User: How can a small helical binder grip a site where aromatic and aliphatic side chains lie among charged groups and loop backbone? The target is a dehydrogenase from Aquimarina.

Target: MNKEIIQCITDFIKGGDESNLDKLNKVLHNEYRNIQSGFFSEKGLFIIDKEKYLTLIRENTFGGIPRTMKINLIEINGDIAYAKIVLESEKMVFNSLITLIKENENWYIIGNYPHFDYKAE

Starting binder: MSVSEYAERVKNSEPLSEEEKRELFREAFRVADQAKRSGDEEDREEGEELEDALLPAAARFYFNKR

Structure prediction before any mutation:
Amino acid sequence: MNKEIIQCITDFIKGGDESNLDKLNKVLHNEYRNIQSGFFSEKGLFIIDKEKYLTLIRENTFGGIPRTMKINLIEINGDIAYAKIVLESEKMVFNSLITLIKENENWYIIGNYPHFDYKAE
Amino acid sequence: MSVSEYAERVKNSEPLSEEEKRELFREAFRVADQAKRSGDEEDREEGEELEDALLPAAARFYFNKR
């Protein structure tokens, strides 16, 4: 059902935006990976696991900026799901593919494949 | 410059100008990426350690400035 998946994604995004470590810890799978090609103008493969992400949030390196969310697609294949979302803050746009896994009747965020950059001026 | 020297420069990068930080980060990310692709396990571990120091510094620079 899409409601549980939408709620899981919402908690993930709000947890990050609000720097809510407890919420993030609950919705992130232990094997969570953020995987992206590039980081702004820097090239390379960047992998941020759950512990690194929580650390970046805890240290106020990430988070603290409200973003609106639009979900453009949700697909469910058994205990796997994925969604395409757009997040927008005052200065930035984020395009993410988010992956989820169902374990013990609960959905968890297990992957995020983002691209983000400054808005056009 | 060695991987460990880049890690030290990244840790001490706060007083650098915007242009100096951008050049340092570009060089450091490239070196970390190369080390992570090495066939040598020790090189890969060093590359991961540099990236671990580099991501917070670069994120503070890019998110705080924009």

Expert: It has to cover greasy surface while leaving polar groups with partners or access to water. All structures and binding effects here are computed, not measured.

User: The first step changes the binder's third helix: A to M at position 58 and A to G at position 59. What happens?

Expert: A58 rests on target F39, and A59 on target F62. With both edits, computed binding goes up, and this becomes the working design. M58 reaches target F39 and F46, plausibly covering more aromatic surface, while G59 only grazes target T61 and F62. Binder K65 gains a hydrogen bond and K36 loses one, so the credit is hard to assign.

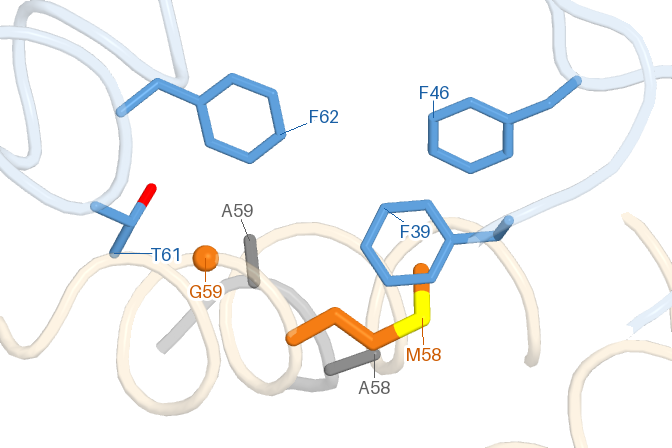
A to M at position 58 and A to G at position 59 near target F39, F46, T61 and F62, with old side chains gray, new ones orange and target residues blue. The close-ups each come from a single predicted structure, whose polar contacts are dashed; the text counts only contacts that most of the models share.

User: What about K to Q at position 65?

Expert: This loop lysine hydrogen-bonds to target N60 and the G63 backbone. The variant is predicted to bind worse and has no reliable pose. Lysine's reach may matter here.

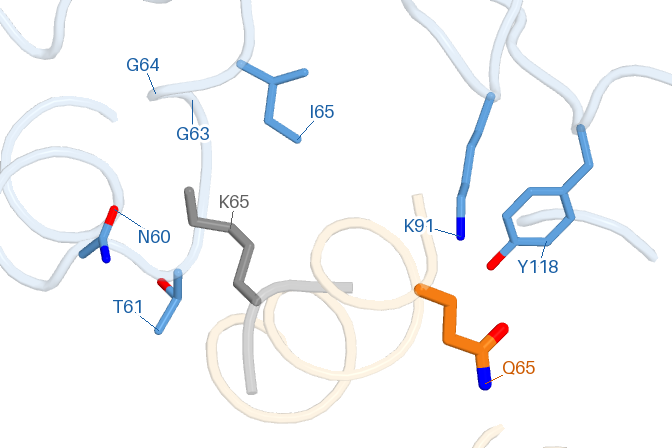
K to Q at position 65, overlaid on the earlier pose near target N60, T61 and G63.

User: And R to P at position 30, G to Q at position 59 and K to Q at position 65?

Expert: R30 has no steady contact, G59 skims target T61 and F62, and K65 bonds to target N60. Predicted binding is greatly reduced, with placement uncertain. Proline may disrupt the second helix, adding to the cost of Q65.

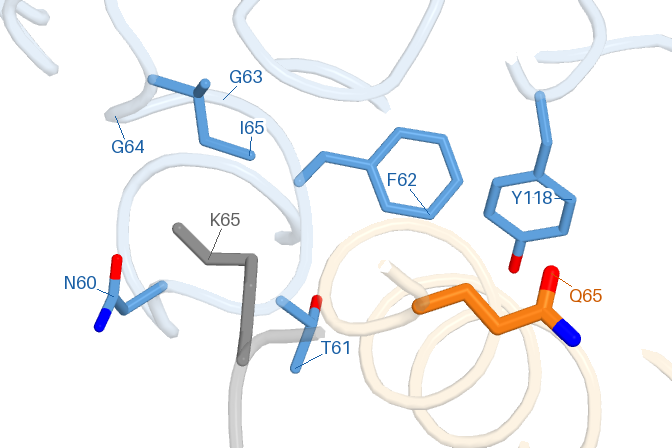
K to Q at position 65, superimposed on the earlier pose beside target N60, T61 and F62.

User: Suppose we take D to E at position 33, G to A at position 59 and K to R at position 65?

Expert: D33 brushes target G44 and L45, while G59 and K65 lie by target T61 and F62. The modelled interaction gets weaker, and no clear pose explains why. Even chemically conservative edits can cost something together.

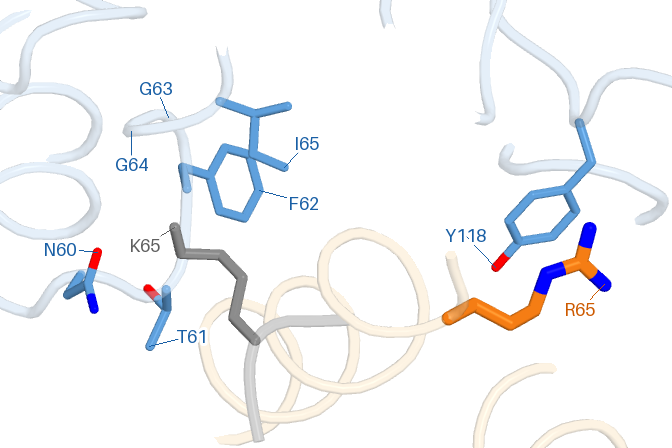
K to R at position 65, placed on the earlier pose near target N60, F62 and G63.

User: How does F to L at position 63 fare?

Expert: The binder's ring nestles against target F62, M92 and F116. Computed binding goes down. The pose is uncertain, but leucine probably fills this aromatic patch less well.

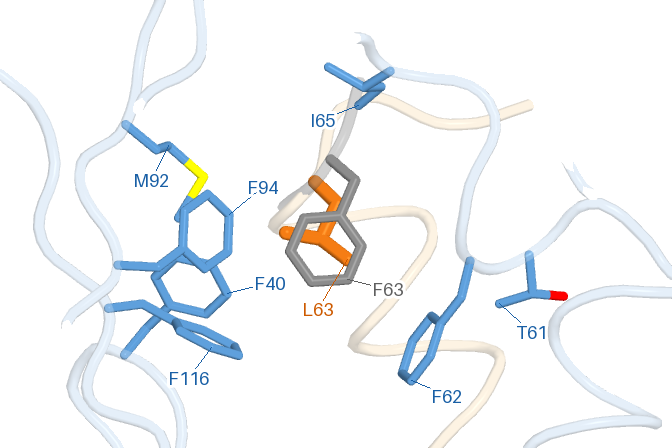
F to L at position 63 among target F62, M92 and F116.

User: What of E to M at position 48 with F to E at position 63?

Expert: E48 forms a salt bridge with target K52, and F63 occupies that same patch. The pair is predicted to be very damaging, leaving no dependable pose. Losing an ion pair and putting charge against greasy residues could both contribute.

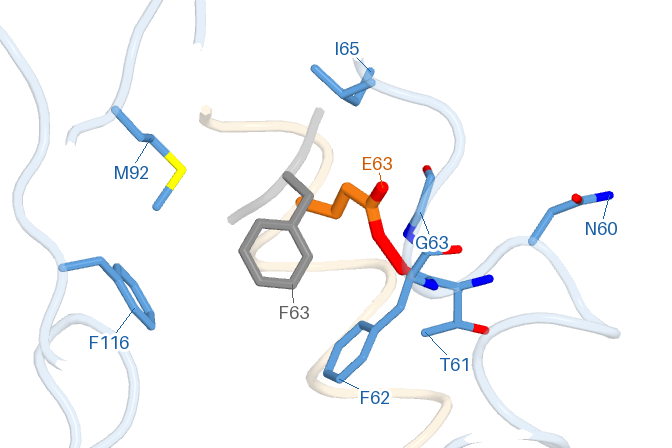
F to E at position 63 near target F62, M92 and F116.

User: What does F to T at position 29 do?

Expert: F29, in the second helix, lies against target K43, G44 and F46. Predicted binding is greatly improved, and the working design takes T29. It touches target E42 and F46, while binder K36 regains its bond to the target's L45 backbone and binder E51 trades a salt bridge for packing on F46. The smaller residue may let the helices settle closer.

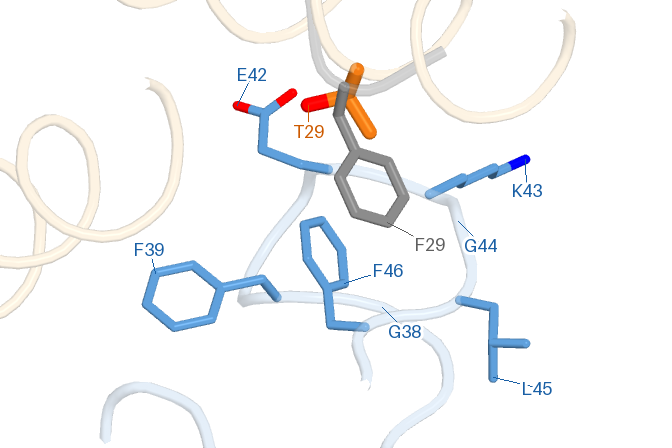
F to T at position 29 beside target E42, K43, G44 and F46.

User: Next come R to H at position 26, P to N at position 56 and M to Y at position 58.

Expert: R26 makes a backbone hydrogen bond with target E42, P56 touches target L56 and T61, and M58 meets target F39, E42 and F46. The modelled interaction gets much weaker, without a trustworthy pose. A rigid tyrosine may fit poorly, though any of the edits could be responsible.

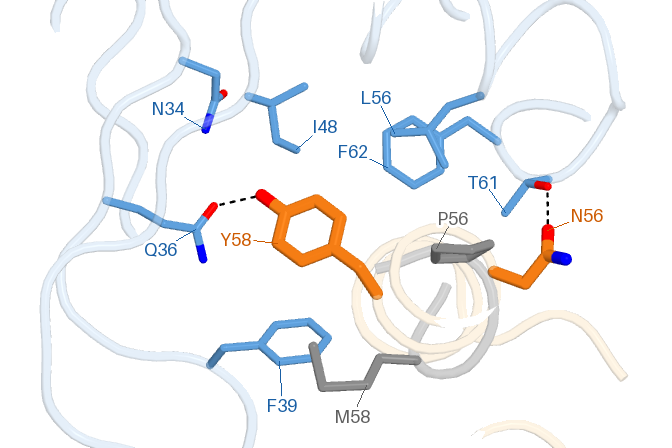
M to Y at position 58 and P to N at position 56 near target F39, L56 and T61.

User: How about L to A at position 55 and M to I at position 58?

Expert: L55 contacts target F46, I48 and L56, beside M58 on target F39 and F46. The variant is predicted to bind far worse. Its pose shifts, putting A55 on target F40 and I58 on target F39, T61 and F62. Shorter side chains probably cannot support the original arrangement.

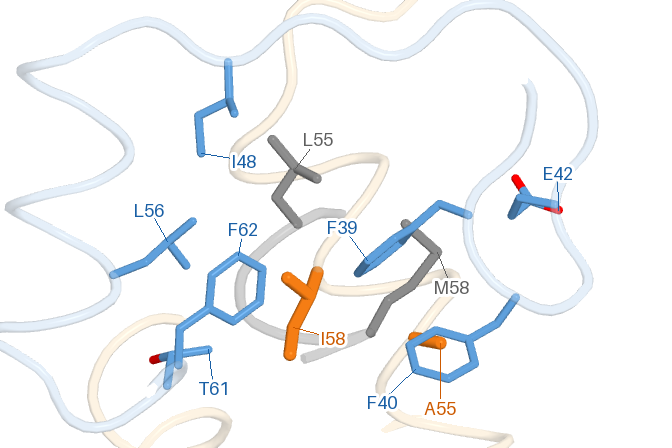
M to I at position 58 and L to A at position 55 with target F39, F40, T61 and F62.

User: Consider R to T at position 26, T to S at position 29 and E to Q at position 51.

Expert: R26 bonds to target E42, T29 touches E42 and F46, and E51 also leans on F46. The set is predicted to be advantageous and joins the working design. T26 adds a hydrogen bond to E42, S29 makes only light contact, and Q51 bonds to the target's L45 backbone. The added polar pairing may explain the gain.

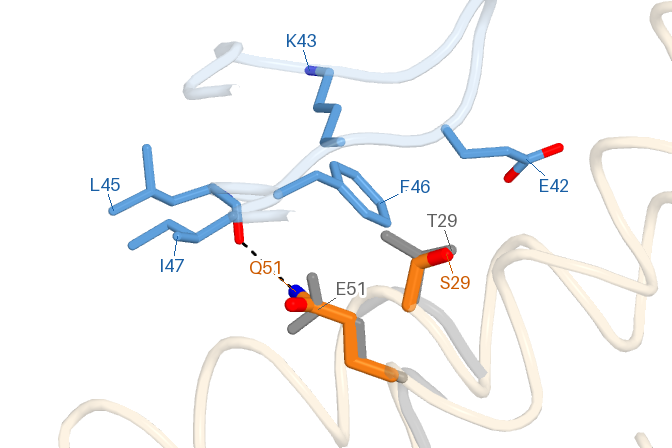
E to Q at position 51 and T to S at position 29 near target E42, L45 and F46.

User: What follows from D to R at position 33, M to W at position 58 and F to G at position 63?

Expert: D33 touches target G44, M58 covers target F39 and F46, and F63 sits in the patch around target F116. Computed binding goes down sharply, and no convincing pose emerges. Removing the F63 ring is a likely cause, though the other edits may hurt too.

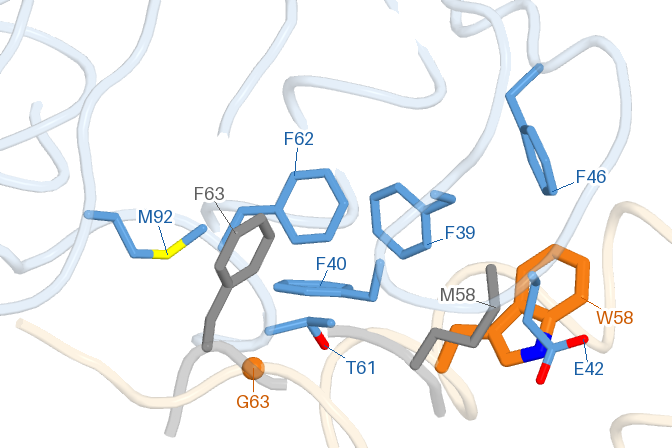
F to G at position 63 and M to W at position 58 near target F39, F46, F62 and M92.

User: And L to V at position 55, R to Q at position 60 and K to R at position 65?

Expert: L55 spans target F39, F46, I48 and L56, R60 rests on target T61, and K65 by now has no steady partner. Predicted binding is much reduced. V55 loses F39 and F46 while picking up target F62, Q60 scarcely reaches T61, and R65 skims target K91 and Y118. Thinner packing is the likely problem.

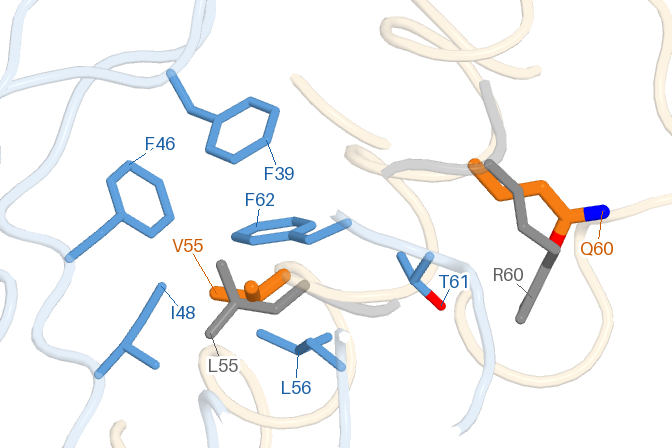
L to V at position 55 and R to Q at position 60 near target F46, I48, L56 and T61.

User: What about T to R at position 26, A to M at position 32 and Q to E at position 51?

Expert: T26 bonds to target E42, A32 makes no lasting contact, and Q51 meets target L45 and F46. The modelled interaction gets stronger, giving a new working design. M32 packs against F46, R26 keeps the backbone bond to E42, and E51 bonds to the target's I47 backbone. Extra cover for F46 may help, and the previous gain's polar bonds appear replaceable.

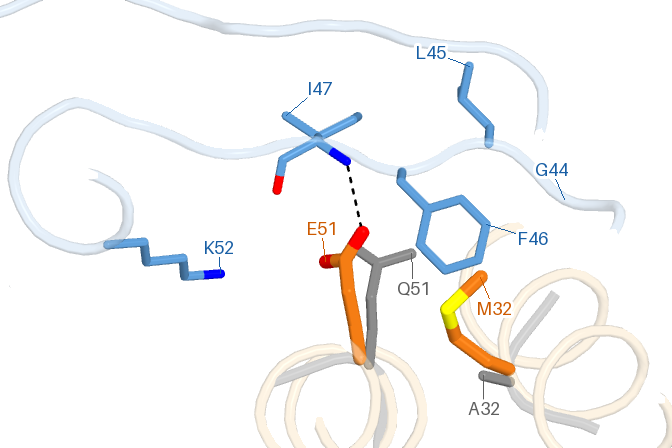
Q to E at position 51 and A to M at position 32 beside target L45, F46 and I47.

User: How does M to Q at position 32 compare?

Expert: M32 lies on target F46. This edit is predicted to be highly damaging, and the pose becomes uncertain. Glutamine is similar in size, suggesting that methionine's nonpolar character matters.

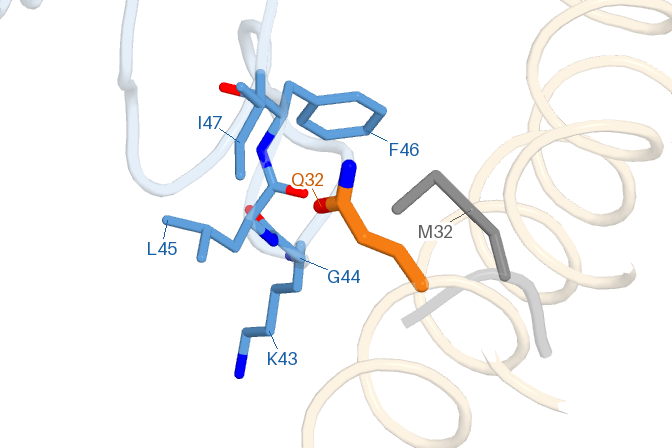
M to Q at position 32, overlaid on the earlier pose near target G44, L45 and F46.

User: Take K to M at position 36, R to Y at position 37 and R to Y at position 60.

Expert: K36 bonds to the target's L45 backbone, R37 grazes L45, and R60 touches target T61. Computed binding goes down steeply, with no reliable placement. Methionine cannot donate lysine's hydrogen bond, which may be part of the reason.

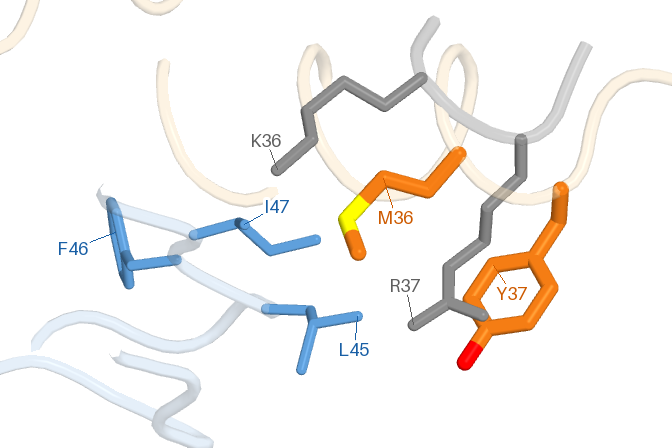
K to M at position 36 and R to Y at position 37, set on the earlier pose by target L45, F46 and I47.

User: What of E to K at position 51, P to K at position 56 and N to F at position 64?

Expert: E51 engages target F46 and I47, P56 meets target L56 and T61, and N64 has no consistent contact. The variant is predicted to bind much worse. Its pose is unresolved, but added positive charge near target K52 could be unfavorable.

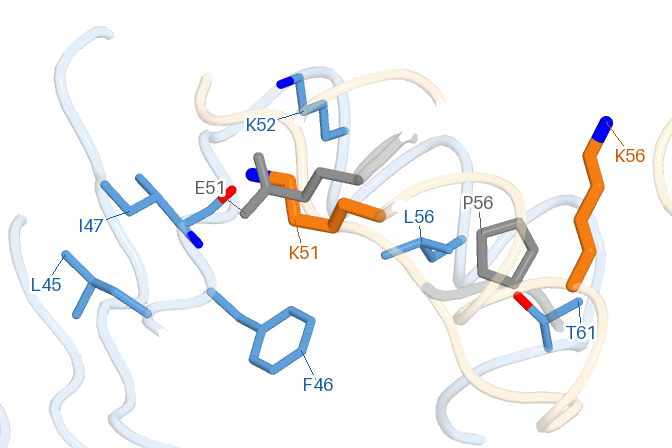
E to K at position 51 and P to K at position 56, superimposed on the earlier pose near target I47, K52 and L56.

User: And M to W at position 32 with Y to W at position 62?

Expert: M32 covers target F46, while Y62 packs among target F39, F40 and Y118 and hydrogen-bonds to target S41 and E42. Predicted binding is greatly reduced. W32 spreads over target G44, L45 and F46, W62 lacks the S41 bond, and binder R26, D33 and E51 lose hydrogen bonds involving backbone. The bulky rings may displace their neighbors.

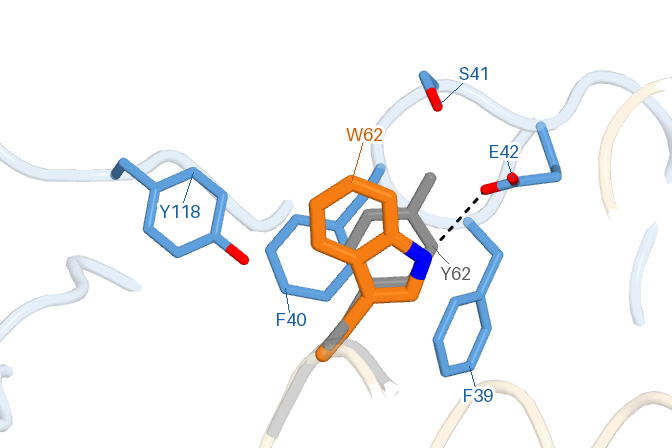
Y to W at position 62 among target F39, F40, S41, E42 and Y118.

User: Which design comes out best overall?

Expert: The working design with S29, M32, M58 and G59. It is predicted to bind far better than the start, with a confidently modelled interface.

Final binder: MSVSEYAERVKNSEPLSEEEKRELFREASRVMDQAKRSGDEEDREEGEELEDALLPAMGRFYFNKR

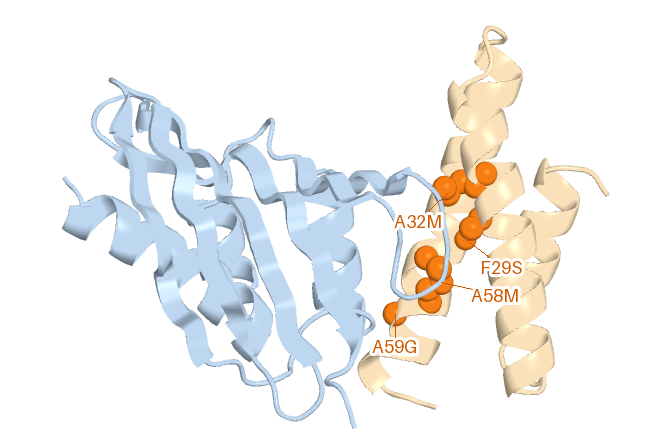
The final complex, with the target pale blue, the binder pale orange and side chains that differ from the start as orange spheres.

User: So what does this target want from a binder?

Expert: The predictions favor nonpolar cover for target F39 and F46 from binder M32, L55 and M58, with a small residue at position 29. They favor phenylalanine at position 63 against target F62, M92 and F116, and tyrosine at position 62 to combine packing with hydrogen bonds. Around these, binder R26, D33, K36 and E51 make hydrogen bonds involving backbone, and D52 pairs with target K52.

They disfavor phenylalanine at position 29, glutamine at 32 and leucine at 63. Shortening L55, replacing M58 and introducing tryptophans also look unfavorable, although those edits appear only in combinations.